# Antibody Fv against an Acidobacteriota M10 peptidase domain

A glutamate flanked by histidines, in the HExxH motif typical of metallopeptidases, marks this site on the peptidase M10 metallopeptidase domain-containing protein of an Acidobacteriota bacterium. All structures and binding effects here are inferred by computation, not observed.

Target: MTLGAGRAEADGKAVIGQVRLYSPYATTVDRALKGARQRLARPGCQRVFSDFHDAAGRPLQEELERMGATGEEFLGELLFYDGSEGDRCLRGATLAYTFPGSRVVFVCAAEFARSARHDPFLTEAALIHESLHSLGLGENPPTSAAITARVMSRCRQ

Starting Fv: VH: QVHLVQSGAEVKEPGSSVTVSCKASGGTFGDYEISWVRQAPGQGLEWMGGIFPTYEYSTSAQRFQGRVTFTADESTTTVYMDLSSLRSDDTAVYYCARHAESKDDGSFTLGEEPLDSWGQGTLVTVSS VL: EIVMTQSPATLSLSSGERATLSCRASRSVGNNLAWYQQKPGQAPRLLIYDASKRATGFSARFAGSGSGTEFTLTISSLQSEDSAIYYCQQNLYFPMITFGQGTKVEIK

Predicted complex (target, then binder):
Amino acid sequence: MTLGAGRAEADGKAVIGQVRLYSPYATTVDRALKGARQRLARPGCQRVFSDFHDAAGRPLQEELERMGATGEEFLGELLFYDGSEGDRCLRGATLAYTFPGSRVVFVCAAEFARSARHDPFLTEAALIHESLHSLGLGENPPTSAAITARVMSRCRQ
Amino acid sequence: QVHLVQSGAEVKEPGSSVTVSCKASGGTFGDYEISWVRQAPGQGLEWMGGIFPTYEYSTSAQRFQGRVTFTADESTTTVYMDLSSLRSDDTAVYYCARHAESKDDGSFTLGEEPLDSWGQGTLVTVSS
Amino acid sequence: EIVMTQSPATLSLSSGERATLSCRASRSVGNNLAWYQQKPGQAPRLLIYDASKRATGFSARFAGSGSGTEFTLTISSLQSEDSAIYYCQQNLYFPMITFGQGTKVEIK
């Protein structure tokens, strides 16, 4: 089922394609996802996949090429769930997180929505950041802050 | 405990360039952002930008874009700030400072860590 | 850009008095607020982080409080070595960091 299917089903919760959160936040996350995909369609932002490497030292762009996908298309394959009751969302100003190797991204809904009201780009950057981990980018090194700095630099325009 | 040691004072002509170095010792290099902060005589602190040395990612404050460049050399554990087209109002003490270590767990969290280690400062004087 | 405004500009007090320094952000920075102490001829030194957590090496006389847009640094019993300029700094909106203009604390 692609974006725009529009059916409100699955356990009584609003479902918008990739976005599997409860209704109050689903539209906010979906808007951020659309914005993030638009940014990844731009050549400047696409370079982020060549800036980072997986554990074997291969640029993430090579993993995308092996899949036959662009980064924008890959982001369009991830699923977004509400992570608000998880420990990571309870630790300050976290917007999103994922499990190692996961195609599932957990969204800290309240902080995500607050950030969307302040600067929508922050929410879009968060989704792009998590997509790098889904492609095999480890952390520490590089630190989460280093990854975010590069995403912000490449994708703000 | 990280120690940051900066290069010595410089006297420069307007329109020239300056390079200030900042050598890190006594800790892990490259994994933490290093920022540059300047302080004109009798004035407050002004953030100029920063670099993540391992990846040589750098950012700069808007007012310095086009004039400042940050680089790093992992083999000598040193970062550099290059400021060009100097003016008399660039006269200041230039500090490097390291951001505290952050915990990384695959999360996107807003904010930078605070600056928990500072170099001794480098006075750059631009003659008028 | 977020503007950080400190008050007062100078605070002259006697030894043993309670010093109260204020810092205001032009918009909310949550708890992403640090305080630095700078003595003459020295680099700044991290004093408070996350609005209220004290850095290693500082006495419990120093306490930070506040959140959002209004923050306070309190020195409960001012001592001669506390004479310095104190700066607040927001670090919420990466990659932008801004400092207040400073509050100078003097011992009479």

Binder residues carry H: (heavy) or L: (light), and target residues have no prefix. Numbering is sequential along each chain.

In the starting model, CDR-H3 pairs its backbone with Ala93, Leu95 and Ala96 and sets H:Phe108 beside the motif's His129 and Glu130. CDR-H2 lies along the helix bearing Ala146 and Arg150. Each mutant is made from the parent sequence, the best design up to that point.

1. Relative to the parent sequence, the mutant with L:G30Y and L:Y93W is predicted to bind worse. In the parent, L:Gly30 (CDR-L1) has no stable contact and L:Tyr93 (CDR-L3) only grazes His118 and Leu122. The mutant cannot be placed reliably, so its contacts offer no explanation. Neither mutation is kept.

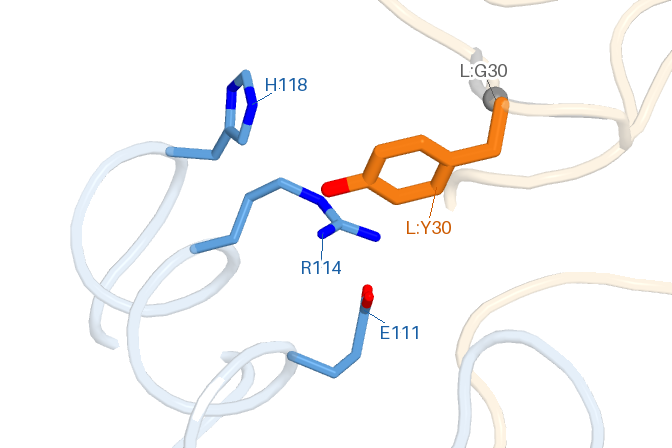
L:G30Y laid onto the parent's pose near Glu111, Arg114 and His118, with the old side chain gray, the new one orange and target residues blue. Each close-up shows one of several predicted models, with close polar atoms joined by dashes; the text counts only contacts that most of the models share.

2. If H:K103Y and H:G106Y go ahead in CDR-H3, the parent sequence is predicted to be outperformed. H:Gly106 merely brushes the site, whereas H:Tyr106 packs against Phe99, Pro100, His133, Gly138 and Glu139, and its backbone hydrogen-bonds to Thr98 and Glu139. H:Tyr103 skims Glu139 and Asn140, where the lysine had no lasting contact. Nearby, H:Asp104 shifts from Ser144 to Asn140. Filling the space beside the glycine plausibly drives the gain, although the mutations are not tested separately. Both are carried forward.

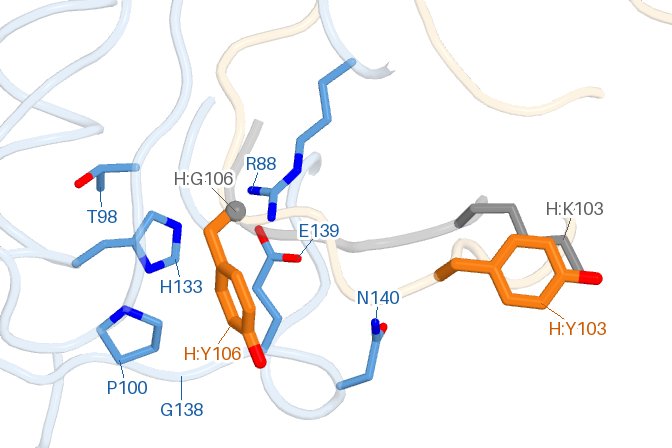
H:G106Y and H:K103Y with Thr98, Pro100, His133, Glu139 and Asn140.

3. Should H:Y55F, H:Y57F and H:D105E be adopted, the target is expected to be held about equally tightly. Both CDR-H2 rings keep their packing but lose hydrogen bonds to Arg150. In CDR-H3, H:Glu105 gains a salt bridge to Arg91 and avoids the aspartate's close approach to the like-charged Glu139. Gains and losses may cancel, and the parent stays.

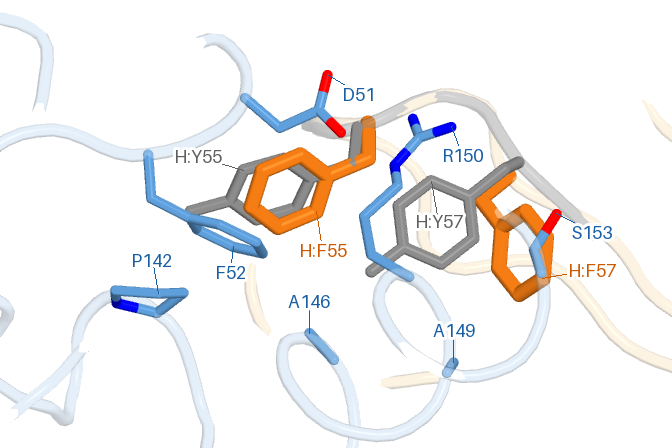
H:Y55F and H:Y57F with Phe52, Pro142, Ala146, Ala149 and Arg150.

4. With H:F52D and H:Y106N introduced, predicted affinity falls. H:Phe52 in CDR-H2 covers Ala145, Ala146 and Ala149; aspartate hydrogen-bonds to Thr143 but retains only Ala146 of that nonpolar patch. H:Asn106 hydrogen-bonds to His133 while giving up Phe99, Gly138 and Glu139. The new polar bonds apparently do not repay the lost aromatic packing, and both mutations are dropped.

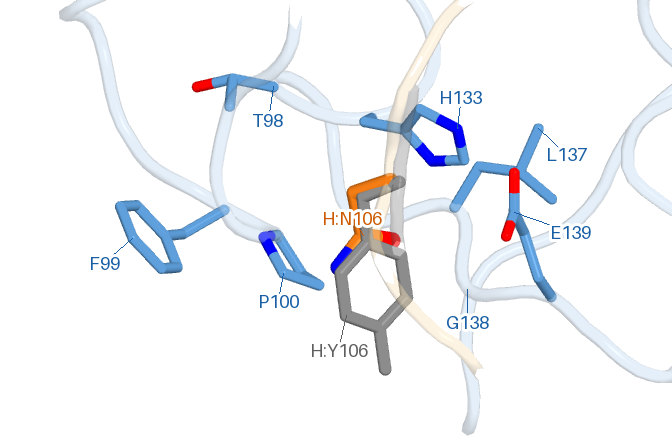
H:Y106N with Thr98, Phe99, Pro100, His133 and Glu139.

5. Computed affinity after H:Y106S and H:L110I stands below that of the parent sequence. H:Ser106 hydrogen-bonds to His133 and Glu139 but no longer reaches Phe99 or Pro100. Further along CDR-H3, H:Ile110 keeps the leucine's contacts with Ala93, Leu95 and Leu122. As in mutant 4, the missing ring is a likely cause, though isoleucine's branching may also matter. The parent is retained.

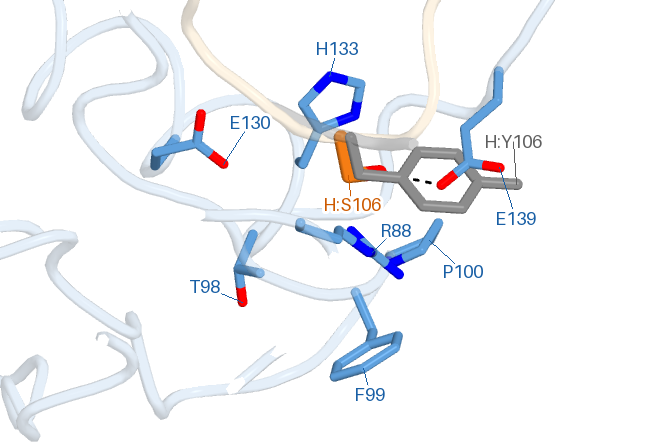
H:Y106S with Thr98, Phe99, Pro100, His133 and Glu139.

6. Relative to the parent sequence, the combination of H:Y57V, H:T109D and L:R27Q is predicted to bind better. In CDR-H3, H:Asp109 preserves the threonine's hydrogen bond to Thr94 and adds a salt bridge to Arg91. H:Val57 still rests on Ala149 and Arg150, without the tyrosine's bond to the Arg150 backbone. CDR-L1 position 27 has no persistent contact either way. Charge pairing is the most visible candidate for the gain, but is not isolated. All three mutations enter the parent.

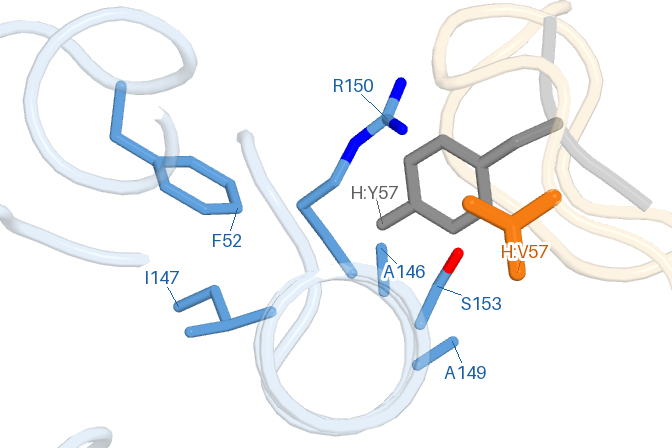
H:Y57V with Ala146, Ala149, Arg150 and Ser153.

7. If H:F52L, H:F108H and L:L92V go ahead, the parent sequence is expected to remain by far the better binder. No reliable complex emerges. In the parent, H:Phe108 sits among Leu95, Ala125, Ala126, His129 and Thr148, H:Phe52 covers the alanine patch, and L:Leu92 (CDR-L3) just reaches Ala93. Histidine may be too polar for that largely nonpolar pocket, and leucine may cover the patch less well. None is kept.

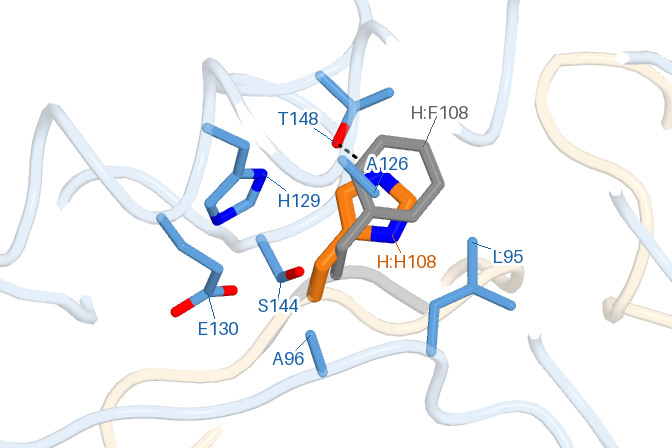
H:F108H with Leu95, Ala126, His129, Glu130 and Thr148.

8. Should H:E56P, H:Y103H and H:D105E be adopted, the target is predicted to be held more weakly. H:Glu105 adds a salt bridge to Arg88, H:His103 remains as peripheral as the tyrosine, and H:Pro56 in CDR-H2 newly brushes Arg150. Elsewhere, H:Ser102 and H:Asp104 lose their hydrogen bonds to Asn140, and H:Leu110 leaves Leu122. These indirect losses, or proline's backbone constraint, may outweigh the added bridge. The parent stays.

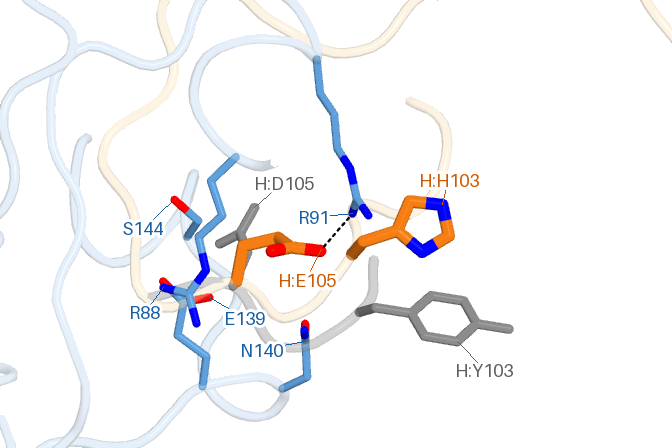
H:D105E and H:Y103H with Arg88, Arg91, Glu139 and Asn140.

9. With H:Y55R and H:S107I introduced, modelled affinity falls sharply, and the mutant's placement is uncertain. The parent's H:Tyr55 lies against the target's Phe52, Pro142 and Ala146, while H:Ser107 touches Tyr97 and bonds through its backbone to His129 and Ser144. Arginine could be repelled by Arg150, and isoleucine could crowd a closely fitted stretch of CDR-H3. Both are discarded.

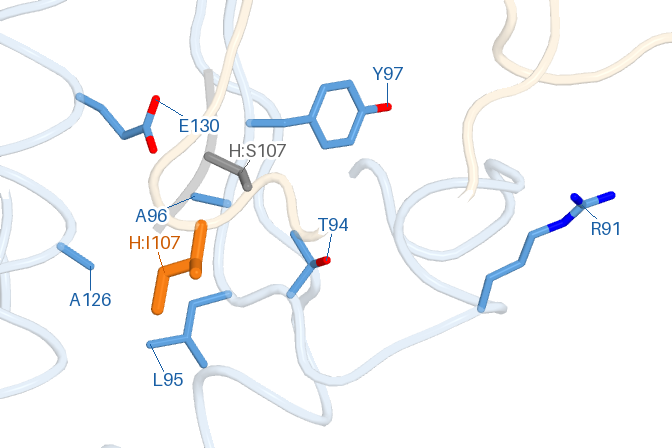
H:S107I with Leu95, Ala96, Tyr97 and Glu130.

10. Predicted affinity after H:Y32S, H:D104Y and H:D109K stands below that of the parent sequence. H:Lys109 loses the Arg91 salt bridge and the Thr94 hydrogen bond, consistent with a positive charge being unwelcome near arginine. H:Ser32 (CDR-H1) gives up the tyrosine's contact with Thr143, and H:Tyr104 exchanges Glu139 and Asn140 for packing against Ser144. Each could contribute, and none is carried forward.

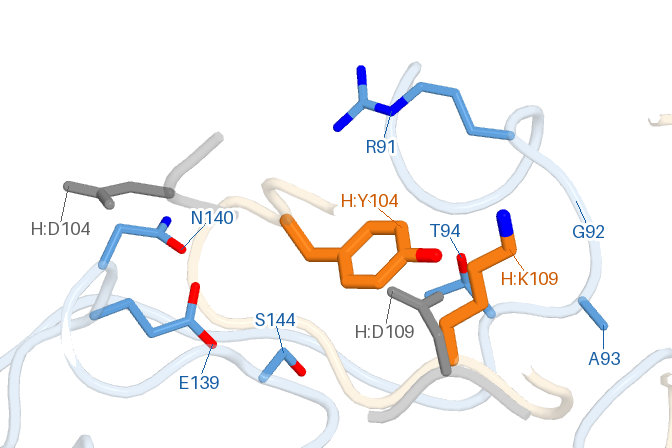
H:D109K and H:D104Y with Arg91, Thr94, Glu139, Asn140 and Ser144.

11. Relative to the parent sequence, the mutant with H:Y106F, H:F108W and H:G111Q is predicted to bind far worse. H:Phe106 keeps the tyrosine's contacts, H:Trp108 keeps the phenylalanine's and adds Met152, and H:Gln111, like the glycine, hardly meets Ala93. H:Ser107 loses its backbone bond to His129. Tryptophan may strain the pocket, or CDR-H3 may need glycine's flexibility, but the contacts do not explain so large a drop. The parent is retained.

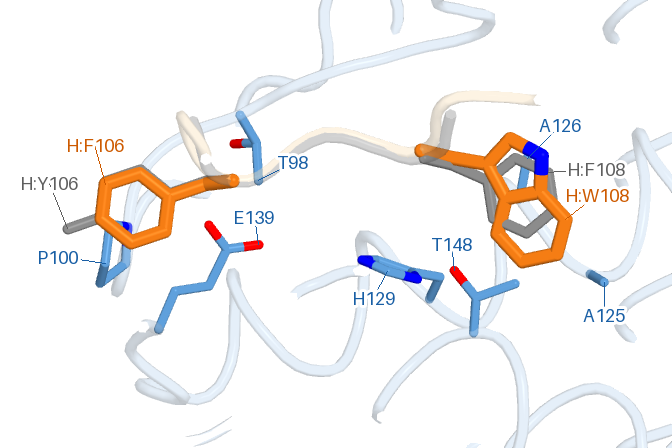
H:F108W and H:Y106F with Pro100, Ala125, Ala126, His129 and Thr148.

12. If H:Y103W and H:D104N go ahead, the parent sequence is expected to be the better binder. H:Trp103 settles against Asn140, which the tyrosine only skims. H:Asn104 removes a like charge beside Glu139 but loses the hydrogen bond to Asn140. Backbone bonds from H:Ser102 to Asn140 and H:Asp105 to Glu139 also disappear, suggesting that this network matters more than relieving the repulsion. Neither mutation is kept.

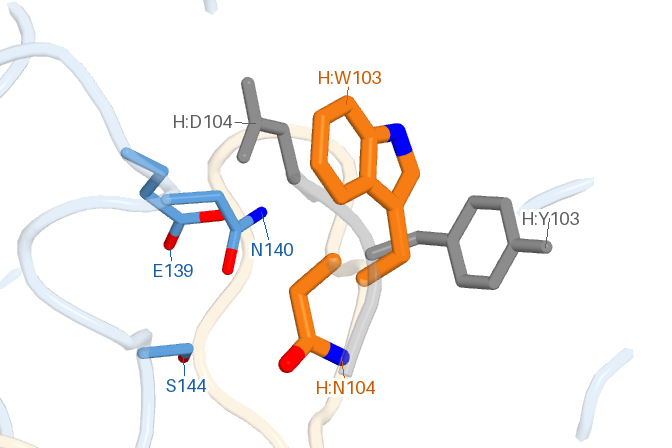
H:D104N and H:Y103W with Glu139, Asn140 and Ser144, the parent laid onto the mutant's pose.

13. Should H:Y55L, H:D104Y and H:F108D be adopted, the target is predicted to be held far more weakly. Without a dependable model of the complex, only the parent's contacts offer clues. H:Asp108 would bury a charge near Glu130 in the pocket the phenyl ring fills, which is probably costly. The ring of H:Tyr55 and the Asn140-bonding aspartate at H:104 are also removed. The parent stays.

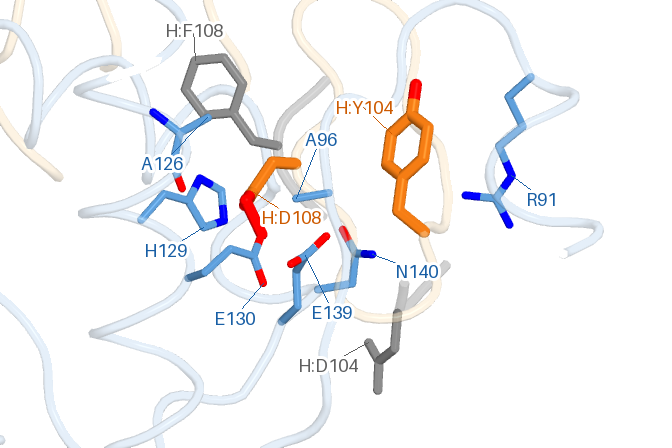
H:F108D and H:D104Y with Ala126, His129, Glu130, Glu139 and Asn140.

14. With H:S102D and L:Y93W introduced, computed affinity rises. L:Tyr93 has no stable contact in this parent, whereas L:Trp93 lies against Leu122, Thr148 and Met152. In CDR-H3, H:Asp102 keeps the serine's backbone bond to Asn140. The larger ring's nonpolar packing is a plausible source of the gain. However, L:Y93W also appears in mutant 1, so the accompanying mutation or the parent seems to matter. Both mutations are kept.

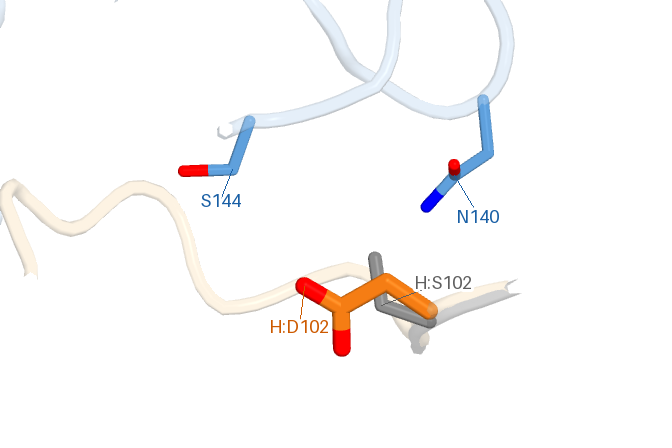
H:S102D with Asn140 and Ser144.

Mutant 14 is the best design overall, with a confidently modelled interface and far better predicted binding than the start. It carries H:Y57V, H:S102D, H:K103Y, H:G106Y, H:T109D, L:R27Q and L:Y93W.

Final Fv: VH: QVHLVQSGAEVKEPGSSVTVSCKASGGTFGDYEISWVRQAPGQGLEWMGGIFPTYEVSTSAQRFQGRVTFTADESTTTVYMDLSSLRSDDTAVYYCARHAEDYDDYSFDLGEEPLDSWGQGTLVTVSS VL: EIVMTQSPATLSLSSGERATLSCRASQSVGNNLAWYQQKPGQAPRLLIYDASKRATGFSARFAGSGSGTEFTLTISSLQSEDSAIYYCQQNLWFPMITFGQGTKVEIK

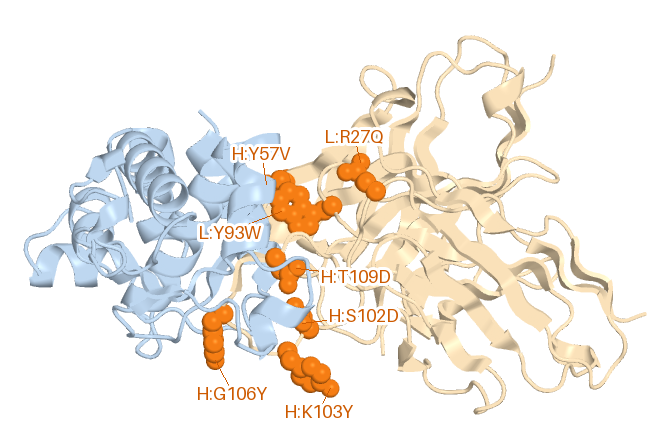
The final complex, with the target pale blue, the binder pale orange and side chains that differ from the start as orange spheres.

The predictions favor a CDR-H3 that pairs its backbone with the target between Ala93 and Thr98, with phenylalanine at H:108 in the pocket by His129, tyrosine at H:106 against Phe99 and Pro100, and a small serine between them. They favor aspartate at H:104, bonding to Asn140, and acidic residues at H:105 and H:109 near Arg91. In the final model H:Asp105 holds that salt bridge, while H:Asp109 bonds to Thr94. Around this core they favor nonpolar cover: rings at H:52 and H:55 on the Ala146 helix, where valine suffices at H:57, and leucine at H:110 and tryptophan at L:93 against Leu122.

Because every mutant combines mutations, warnings about single positions are inferences. The predictions disfavor designs with a polar, charged or larger residue at H:108, a small polar one at H:52 or H:106, bulk at H:107, positive charge at H:55 or H:109, or broken hydrogen bonds to Asn140.